The target was a bacterial protein containing a HicB-like antitoxin domain.

Target sequence: MRYTVVFSRCRDRGYQAYFPAFPEITVWYPTERQCRTAAPAALAVHLEGLRALGEPVPDDVEVVQSHVSVPV

The binder was an antibody Fv, numbered here sequentially along each chain.

Starting sequences: VH: QVHLVQSGAEVKEPGSSVTVSCKASGGTFSRASYSWVRQAPGQGLEWMGGIIPRYGYATSAQRFQGRVTFTADESTTTVYMDLSSLRSDDTAVYYCARPDDSLPGGFYTPFGRDLASWGQGTLVTVSS VL: EIVMTQSPATLSLSSGERATLSCRASRSIYIVLAWYQQKPGQAPRLLIYDASLRETGFSARFAGSGSGTEFTLTISSLQSEDSAIYYCQQAYEPLALTFGQGTKVEIK

Predicted starting complex, target first:
């Protein structure tokens, strides 16, 4: 089972992992390596919780990245 | 800092019930989870279950289902464990514990990945 | 439920030696593992979380490693204050936390 994850640098130079299909999952760590290591565990635990509660598992949500320019 | 202060030791008769209280201070009460862990003399740690006061959500480990109840009182920032139909093998130290907001980084689990704060323990002795 | 198995049951070593404690999960828990230290008459203290991240207040002599089903706690250069029982605990099952049975570390 595969889901899209987005890693971004947050305030204080830490890192976050974001799952578009699961906006309720919050993953934050001081380093990118820690965040990348924890992200699969965070997702797996969340899916285990949904299964235990009999809740439906959503389909993946894909991310398309782009840029927009605004006047300064 | 989160501080957890538990009620005092109790001596109980077989077949009776006990309630152990755990008063929390120094942190956010209702959003945290609270676990109960017991330890029989000379034995290991055993997770009994717990409560998340904000949602009124409580769960127990399978071996205690039907005998244990977890409740919370937000006005006194206190959680409670009630264990009924006591037997001599329920003699143990009962701990309350919770995750702590002070750890750098992490991700959410309902009862925490890390029980960083512990009460002092409450000895419950069930006479034989 | 996920069964956590620790070995050895007791580890008797001389001061300054390296202690290696093992913890095995009955199925994968990824890195969702904590280690606790408990001294006589005291509540457990969180030592390691996320399998390898050390809690503030513990010396760098303590190191956790592993993922999946096999985990290790290593104490380099064992000190007298390290005599305690060490427990591993999984939190991968969100509603069913379980502890290992403990490893007692003692100084000869």

The target's site comprised a strand (T26 to Y29), its flanking loop residues and a largely nonpolar helical surface from Q34 to L53. Initially, the CDR-H3 loop met the strand at VH G106 and lay between strand and helix at VH F107, while VL contacted the helix and target Y29. All structures and binding changes were computed, not measured. Each mutant was compared with its parent, the best design up to that point.

## Mutant 1

The predicted effect of VH G106S/VL Y30L on target engagement was a large reduction. In the parent, VH G106 made a backbone hydrogen bond with target W28, and VL Y30 covered target P40, A41 and A44. The mutant could not be placed reliably on the target, so neither mutation could be singled out.

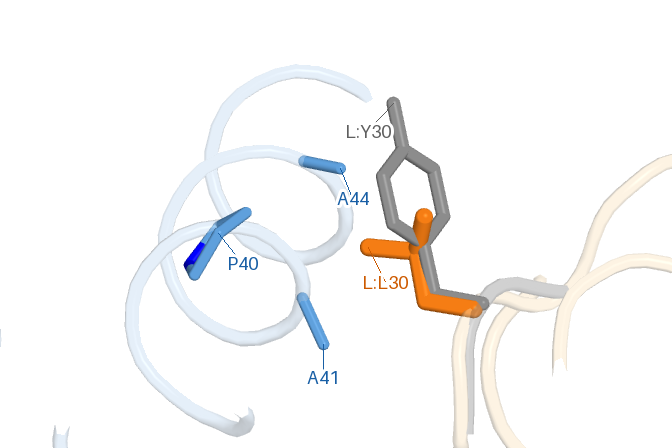
VL Y30L beside target P40, A41 and A44, with the old side chain gray, the new one orange and target residues blue. Throughout, dashed lines are the polar contacts of just the one model drawn; a bond that most other predictions lack is treated as absent in the text.

## Mutant 2

For VH G106E/VL Y92M, the prediction was much worse binding. Glutamate added bulk and charge beside the target strand, while methionine replaced a ring that had rested on target A44, V45 and E48. Either might have disturbed the fit, but the binding geometry was too uncertain to tell.

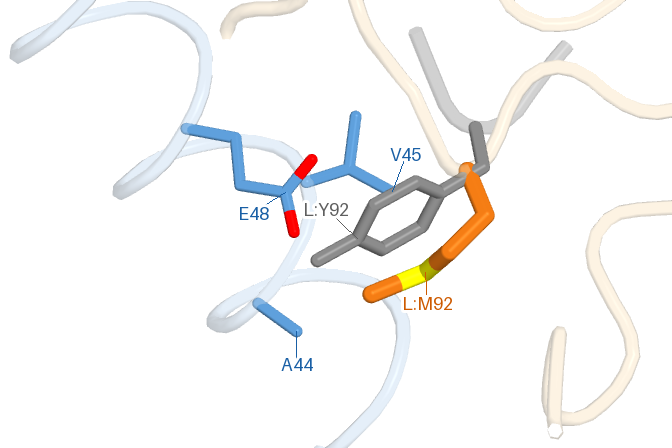
VL Y92M beside target A44, V45 and E48.

## Mutant 3

VH G112L/VL Y30L was a predicted improvement and became the parent. VH 112 had no stable target contact before or after, and VL L30 retained only target A41.

Elsewhere, VH Y108 gained a backbone hydrogen bond with target T26, VH T109 reached target H46, and VH Y57 reached target L53. VH F107 lost target Y29 and A38, and the salt bridge from VL R27 to target E48 disappeared. Replacing a flexible glycine may have reshaped CDR-H3, although its effect was not isolated.

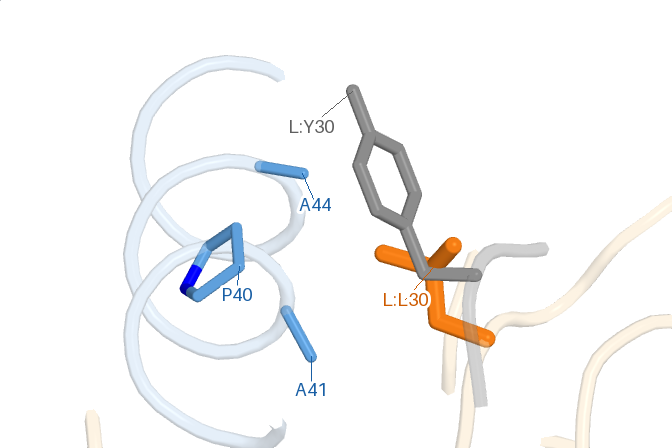
VL Y30L beside target P40, A41 and A44.

## Mutant 4

Relative to the parent, VH R113F/VL A96S made an equivalent binder in the prediction, and it was not kept. Neither position contacted the target consistently in either form. A new hydrogen bond from VH T109 to target H46 brought no evident benefit.

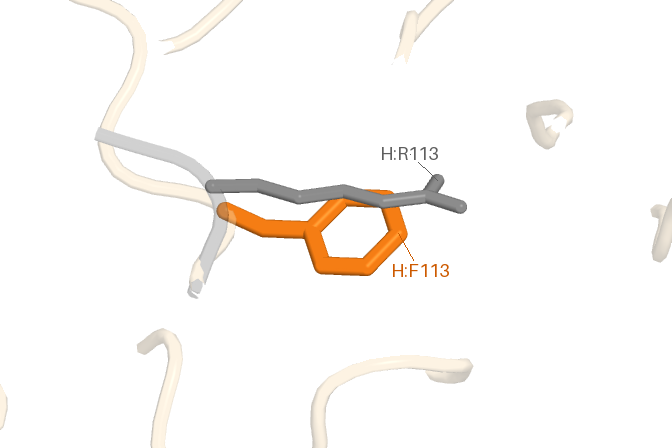
VH R113F, with no target residue near enough to draw.

## Mutant 5

The VH P110T/F111K mutant was expected to bind less avidly than the parent. VH P110 had rested against target E24 and H46, and VH F111 against target H46, G49, L50 and L53. Threonine only grazed target Y29, and lysine found no lasting partner. The binder shifted, losing its backbone bond to target W28. A charged side chain probably suited this mostly nonpolar patch poorly, and removing proline may have loosened the loop.

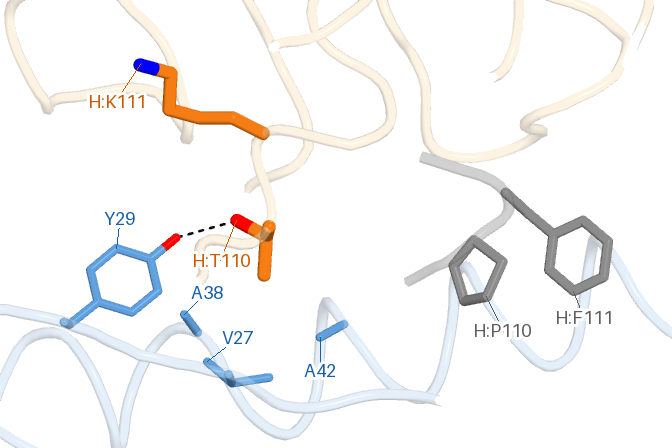
VH P110T/F111K with target V27, Y29, A38 and A42, the old binder overlaid on the new pose.

## Mutant 6

The computed effect of VH P104R/R113F on engagement was a large improvement, and both mutations were carried forward. VH P104 had brushed target W28, and arginine brushed both W28 and P30. VH 113 remained out of contact. VH T109 gained a hydrogen bond to target H46, and VL I31 gained packing on target T37.

Mutant 4 had contained R113F and the same hydrogen bond without benefit, which pointed toward P104R or the combination. The arginine's faint contacts did not explain so large a gain.

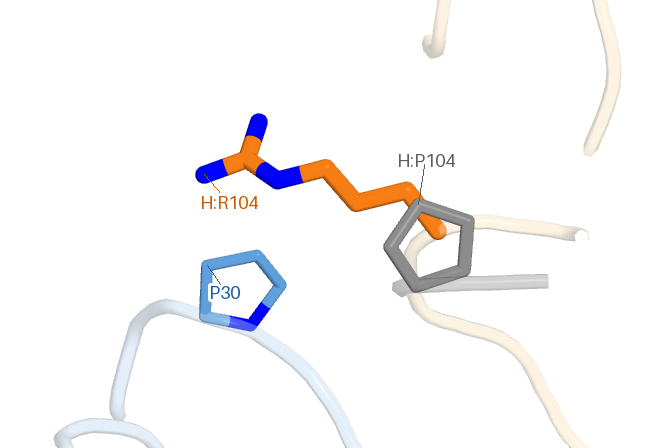
VH P104R beside target P30, the old binder overlaid on the new pose.

## Mutant 7

For VH F111Q/VL I31L, the call was much weaker predicted binding. Glutamine hydrogen-bonded to target H46 but gave up the ring's packing on target H46, G49, L50 and L53, and VH T109 lost its own bond to that histidine. VL 31 kept target T37 and exchanged A38 for A41. The polar contact seemed a poor trade for nonpolar burial, though the leucine may also have contributed.

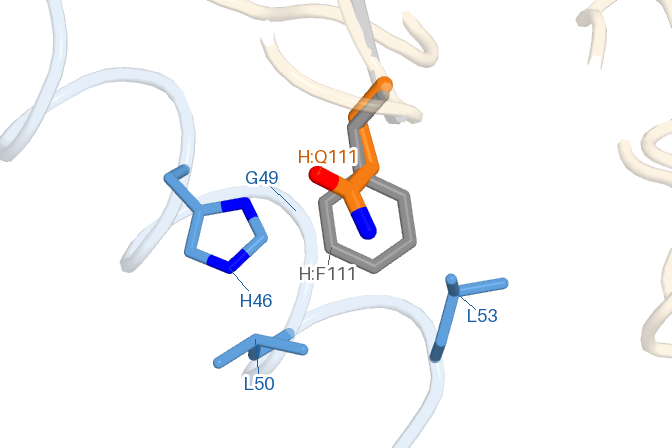
VH F111Q beside target H46, G49, L50 and L53.

## Mutant 8

VH P110D/VL E55A was a large predicted regression. Proline had fitted against target E24 and H46, whereas aspartate hardly reached H46. VL 55 had no persistent contact either way. Aspartate plausibly cost both packing and loop rigidity, and its negative charge may have been unwelcome near target E24.

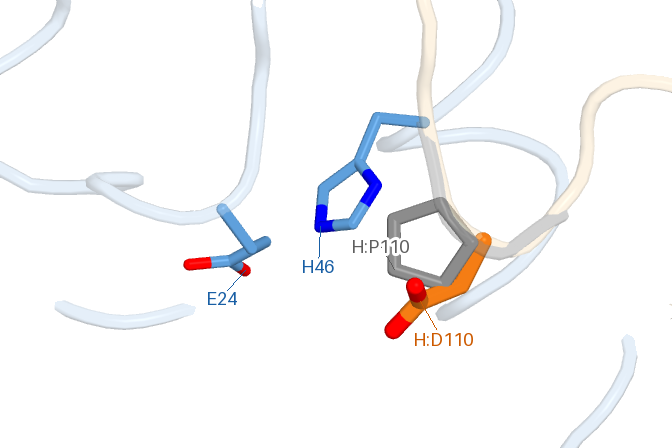
VH P110D beside target E24 and H46.

## Mutant 9

VH F107L/P110N made a far poorer binder than the parent in the prediction. VH F107 had filled the space among target V27, A41, A42 and V45, while VH P110 met target E24 and H46. No dependable binding arrangement emerged for the mutant. Losing both the aromatic ring and the proline may have left CDR-H3 without enough support.

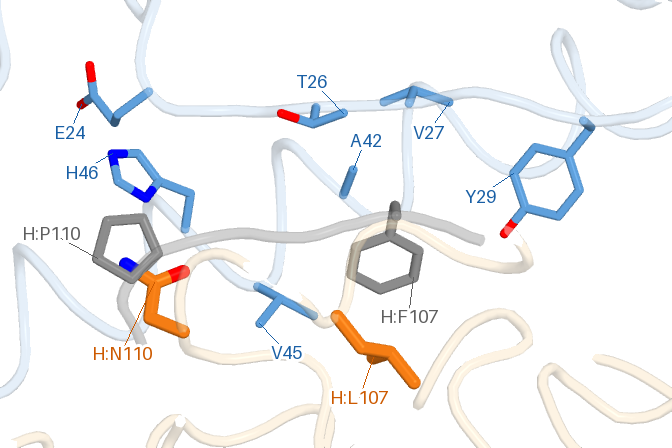
VH F107L/P110N overlaid on the parent's pose, with target residues including E24, V27, V45 and H46.

## Mutant 10

The VH G105P/VL P94Y mutant was expected to bind more avidly and became the parent. VH G105 had skimmed target W28, Y29 and P30, whereas proline packed against Y29 and P30. At VL 94, proline's contacts with target V45 and E48 gave way to tyrosine's with G49 and L53. VL I31 lost target T37, and VL L95 lost target L53.

Proline may have stiffened the loop while adding nonpolar surface, and target G49, lacking a side chain, probably left room for a ring. The two contributions could not be separated.

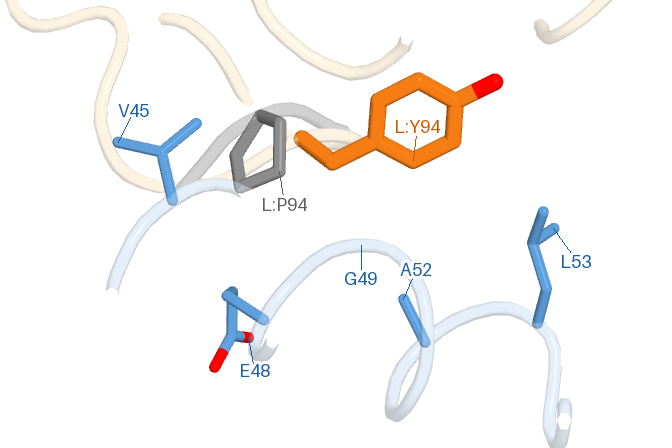
VL P94Y beside target V45, E48, G49, A52 and L53.

## Mutant 11

The modelled effect of VH F111I/VL I31L on engagement was a large reduction. Isoleucine reached the same target residues as phenylalanine, and VL 31 added target T37 to A38 and A41. However, VH F107 lost target A41, VH T109 lost target V45, and VL Y92 lost target A44. A branched side chain may have seated the loop less well than a flat ring, but I31L, also present in mutant 7, was an equally possible cause.

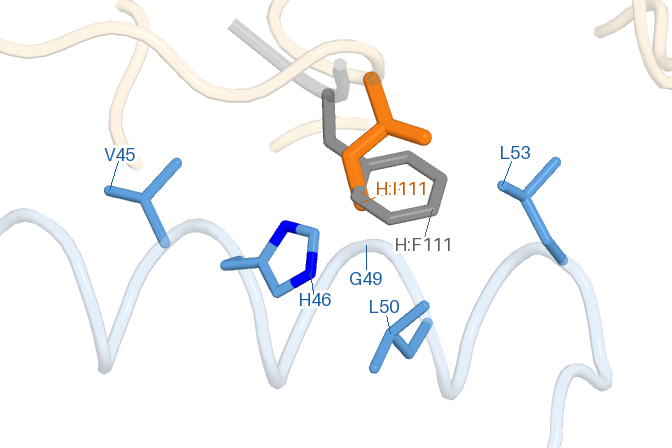
VH F111I beside target V45, H46, G49, L50 and L53.

## Mutant 12

For VH L103I/G106T, the prediction was no real difference, and the parent stayed. Isoleucine packed on target W28, which leucine had only grazed. Threonine preserved the backbone bond to W28, and VH F107 gained a hydrogen bond to target Y29 through the backbone. Glycine was therefore not essential at VH 106 in this background, perhaps because the bond needed only main-chain atoms.

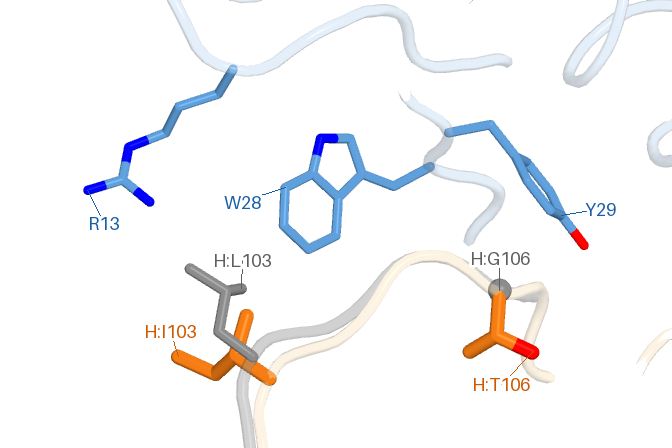
VH L103I/G106T beside target R13, W28 and Y29.

## Mutant 13

VH F111Y/VL D50H gave essentially no predicted change and was not kept. Tyrosine maintained the packing on target H46, G49, L50 and L53, consistent with a preference for an aromatic ring. Histidine lost the aspartate's hydrogen bond and most of its contact with target Y29. That bond appeared dispensable, unless new packing by VH L112 on target V45 and VL Y94 on target A52 compensated.

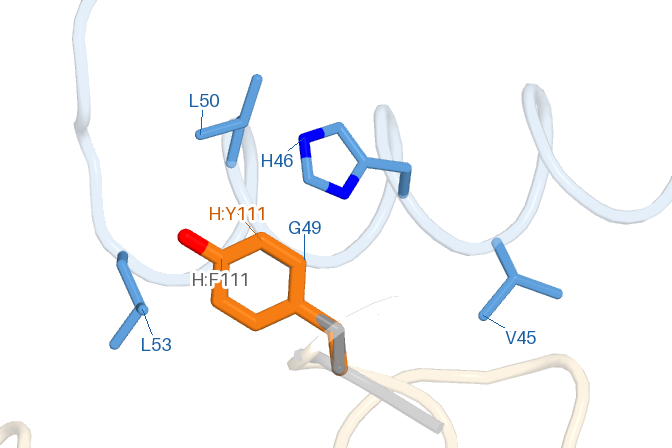
VH F111Y beside target V45, H46, G49, L50 and L53.

## Mutant 14

Relative to the parent, VH G106A/VL Y92P made a much poorer predicted binder. Alanine kept the backbone bond to target W28. Proline abandoned tyrosine's contact with target A44 and only brushed E48, while VL I31 lost target A38 and VL L53 lost target Y29. Since threonine had been tolerated at VH 106, Y92P was the likelier cause, perhaps by distorting CDR-L3.

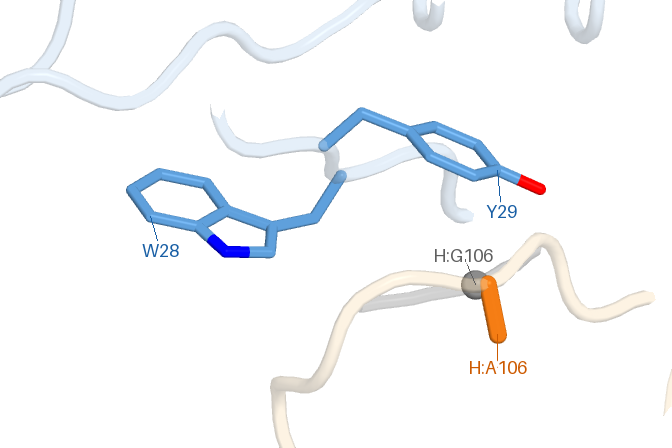
VH G106A beside target W28 and Y29.

## Mutant 15

The VH T109F/VL Y94D mutant was expected to bind far less avidly. VH T109 had packed on target V45 and H46 and hydrogen-bonded to the histidine, while VL Y94 covered target G49 and L53. The mutant's placement was unreliable. Phenylalanine could not supply that bond and may have been too bulky, and aspartate put charge against a nonpolar surface.

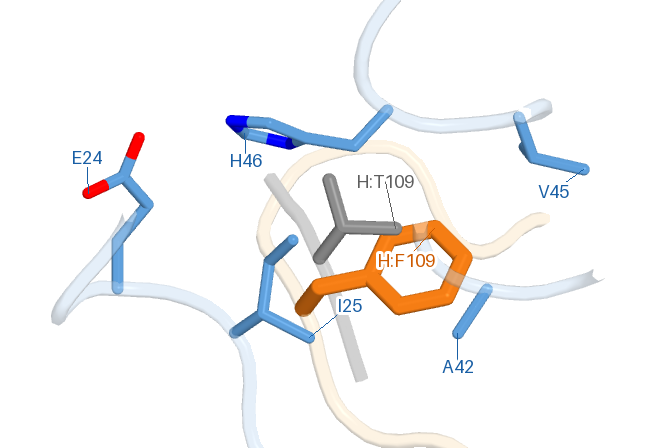
VH T109F beside target E24, I25, A42, V45 and H46.

## Mutant 16

With VH Y57N/VL L30Y, predicted engagement was comparable to the parent's, and neither mutation was retained. Asparagine lost the contact with target L53, while the restored VL tyrosine added target P40 and A44 to A41. Either the effects cancelled or both positions were tolerant.

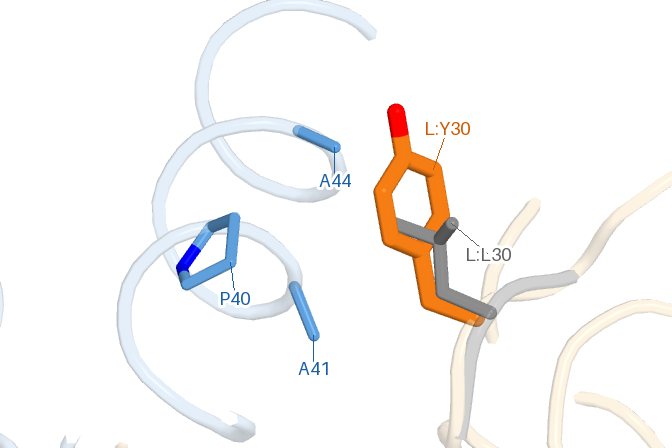
VL L30Y beside target P40, A41 and A44.

## Mutant 17

For VL V32F/Y92N, the call was much worse predicted binding. Valine had packed on target V45, but the larger phenylalanine scarcely met it, and asparagine lost tyrosine's contact with target A44. VL L30 and I31 also lost helix contacts. The ring at VL 32 may have crowded the interface, although every mutant lacking VL Y92 had fared badly.

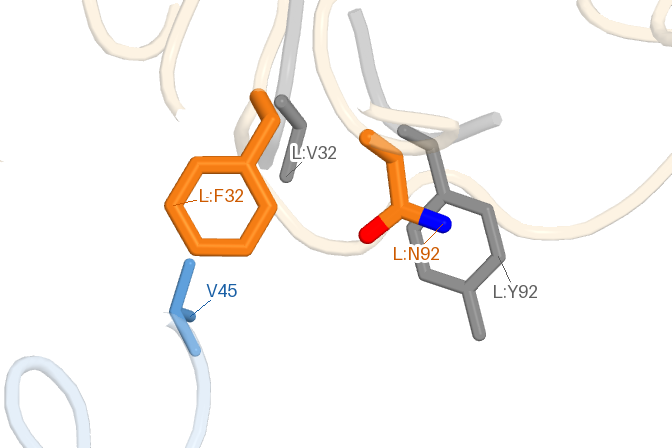
VL V32F/Y92N beside target V45, the old binder overlaid on the new pose.

## Mutant 18

VH F107N/VL L95F was a large predicted regression. Asparagine hydrogen-bonded to the backbone of target A38 and packed on A38 and A42, but lost V27, A41 and V45. VL 95 contacted target A52 with either side chain. The likelier cause was a small polar residue underfilling the hydrophobic space around VH 107.

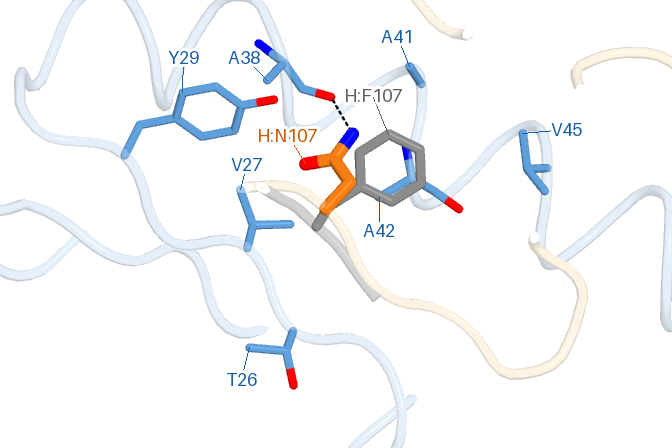
VH F107N beside target residues including V27, A38, A41, A42 and V45.

## The resulting design

The best design was mutant 10, carrying VH P104R/G105P/G112L/R113F and VL Y30L/P94Y. It had a confidently modelled interface and was predicted to bind far better than the starting Fv.

Final sequences: VH: QVHLVQSGAEVKEPGSSVTVSCKASGGTFSRASYSWVRQAPGQGLEWMGGIIPRYGYATSAQRFQGRVTFTADESTTTVYMDLSSLRSDDTAVYYCARPDDSLRPGFYTPFLFDLASWGQGTLVTVSS VL: EIVMTQSPATLSLSSGERATLSCRASRSILIVLAWYQQKPGQAPRLLIYDASLRETGFSARFAGSGSGTEFTLTISSLQSEDSAIYYCQQAYEYLALTFGQGTKVEIK

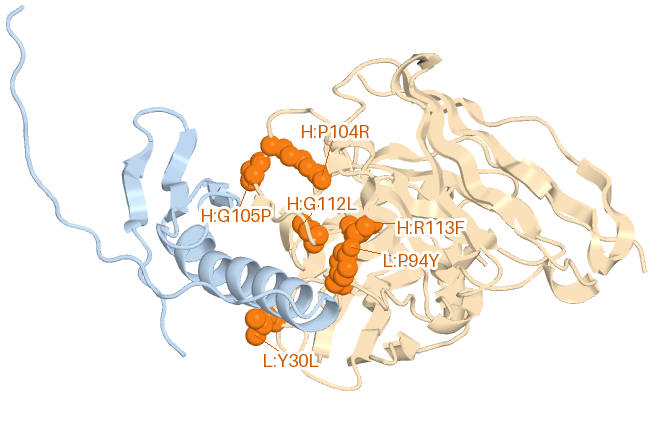
The final complex, with the target pale blue, the binder pale orange and the mutated side chains as orange spheres.

## What the target wanted

The predictions favored a CDR-H3 that paired with the target strand through the backbones of VH 106 and 108 while covering the helix with nonpolar side chains. They favored phenylalanine at VH 107, between target V27 and V45, and phenylalanine or tyrosine at VH 111, over target G49, L50 and L53. Between these lay a small hydrogen-bonding threonine at VH 109 and a proline at VH 110, both against target H46. VH R104, P105 and L112 arrived in favorable mutants, though only P105 packed directly on the target in the final design.

In VL, the predictions favored keeping I31, V32 and Y92 against the helix, with tyrosine at 94 near target L53, while position 30 accepted leucine or tyrosine. Because mutations came in pairs, these preferences remained inferences. The changes to avoid were replacing VH P110 or VL Y92, adding bulk at VH 109 or VL 32, and trading the aromatic rings at VH 107 and 111 for polar or charged side chains, even when a new hydrogen bond formed.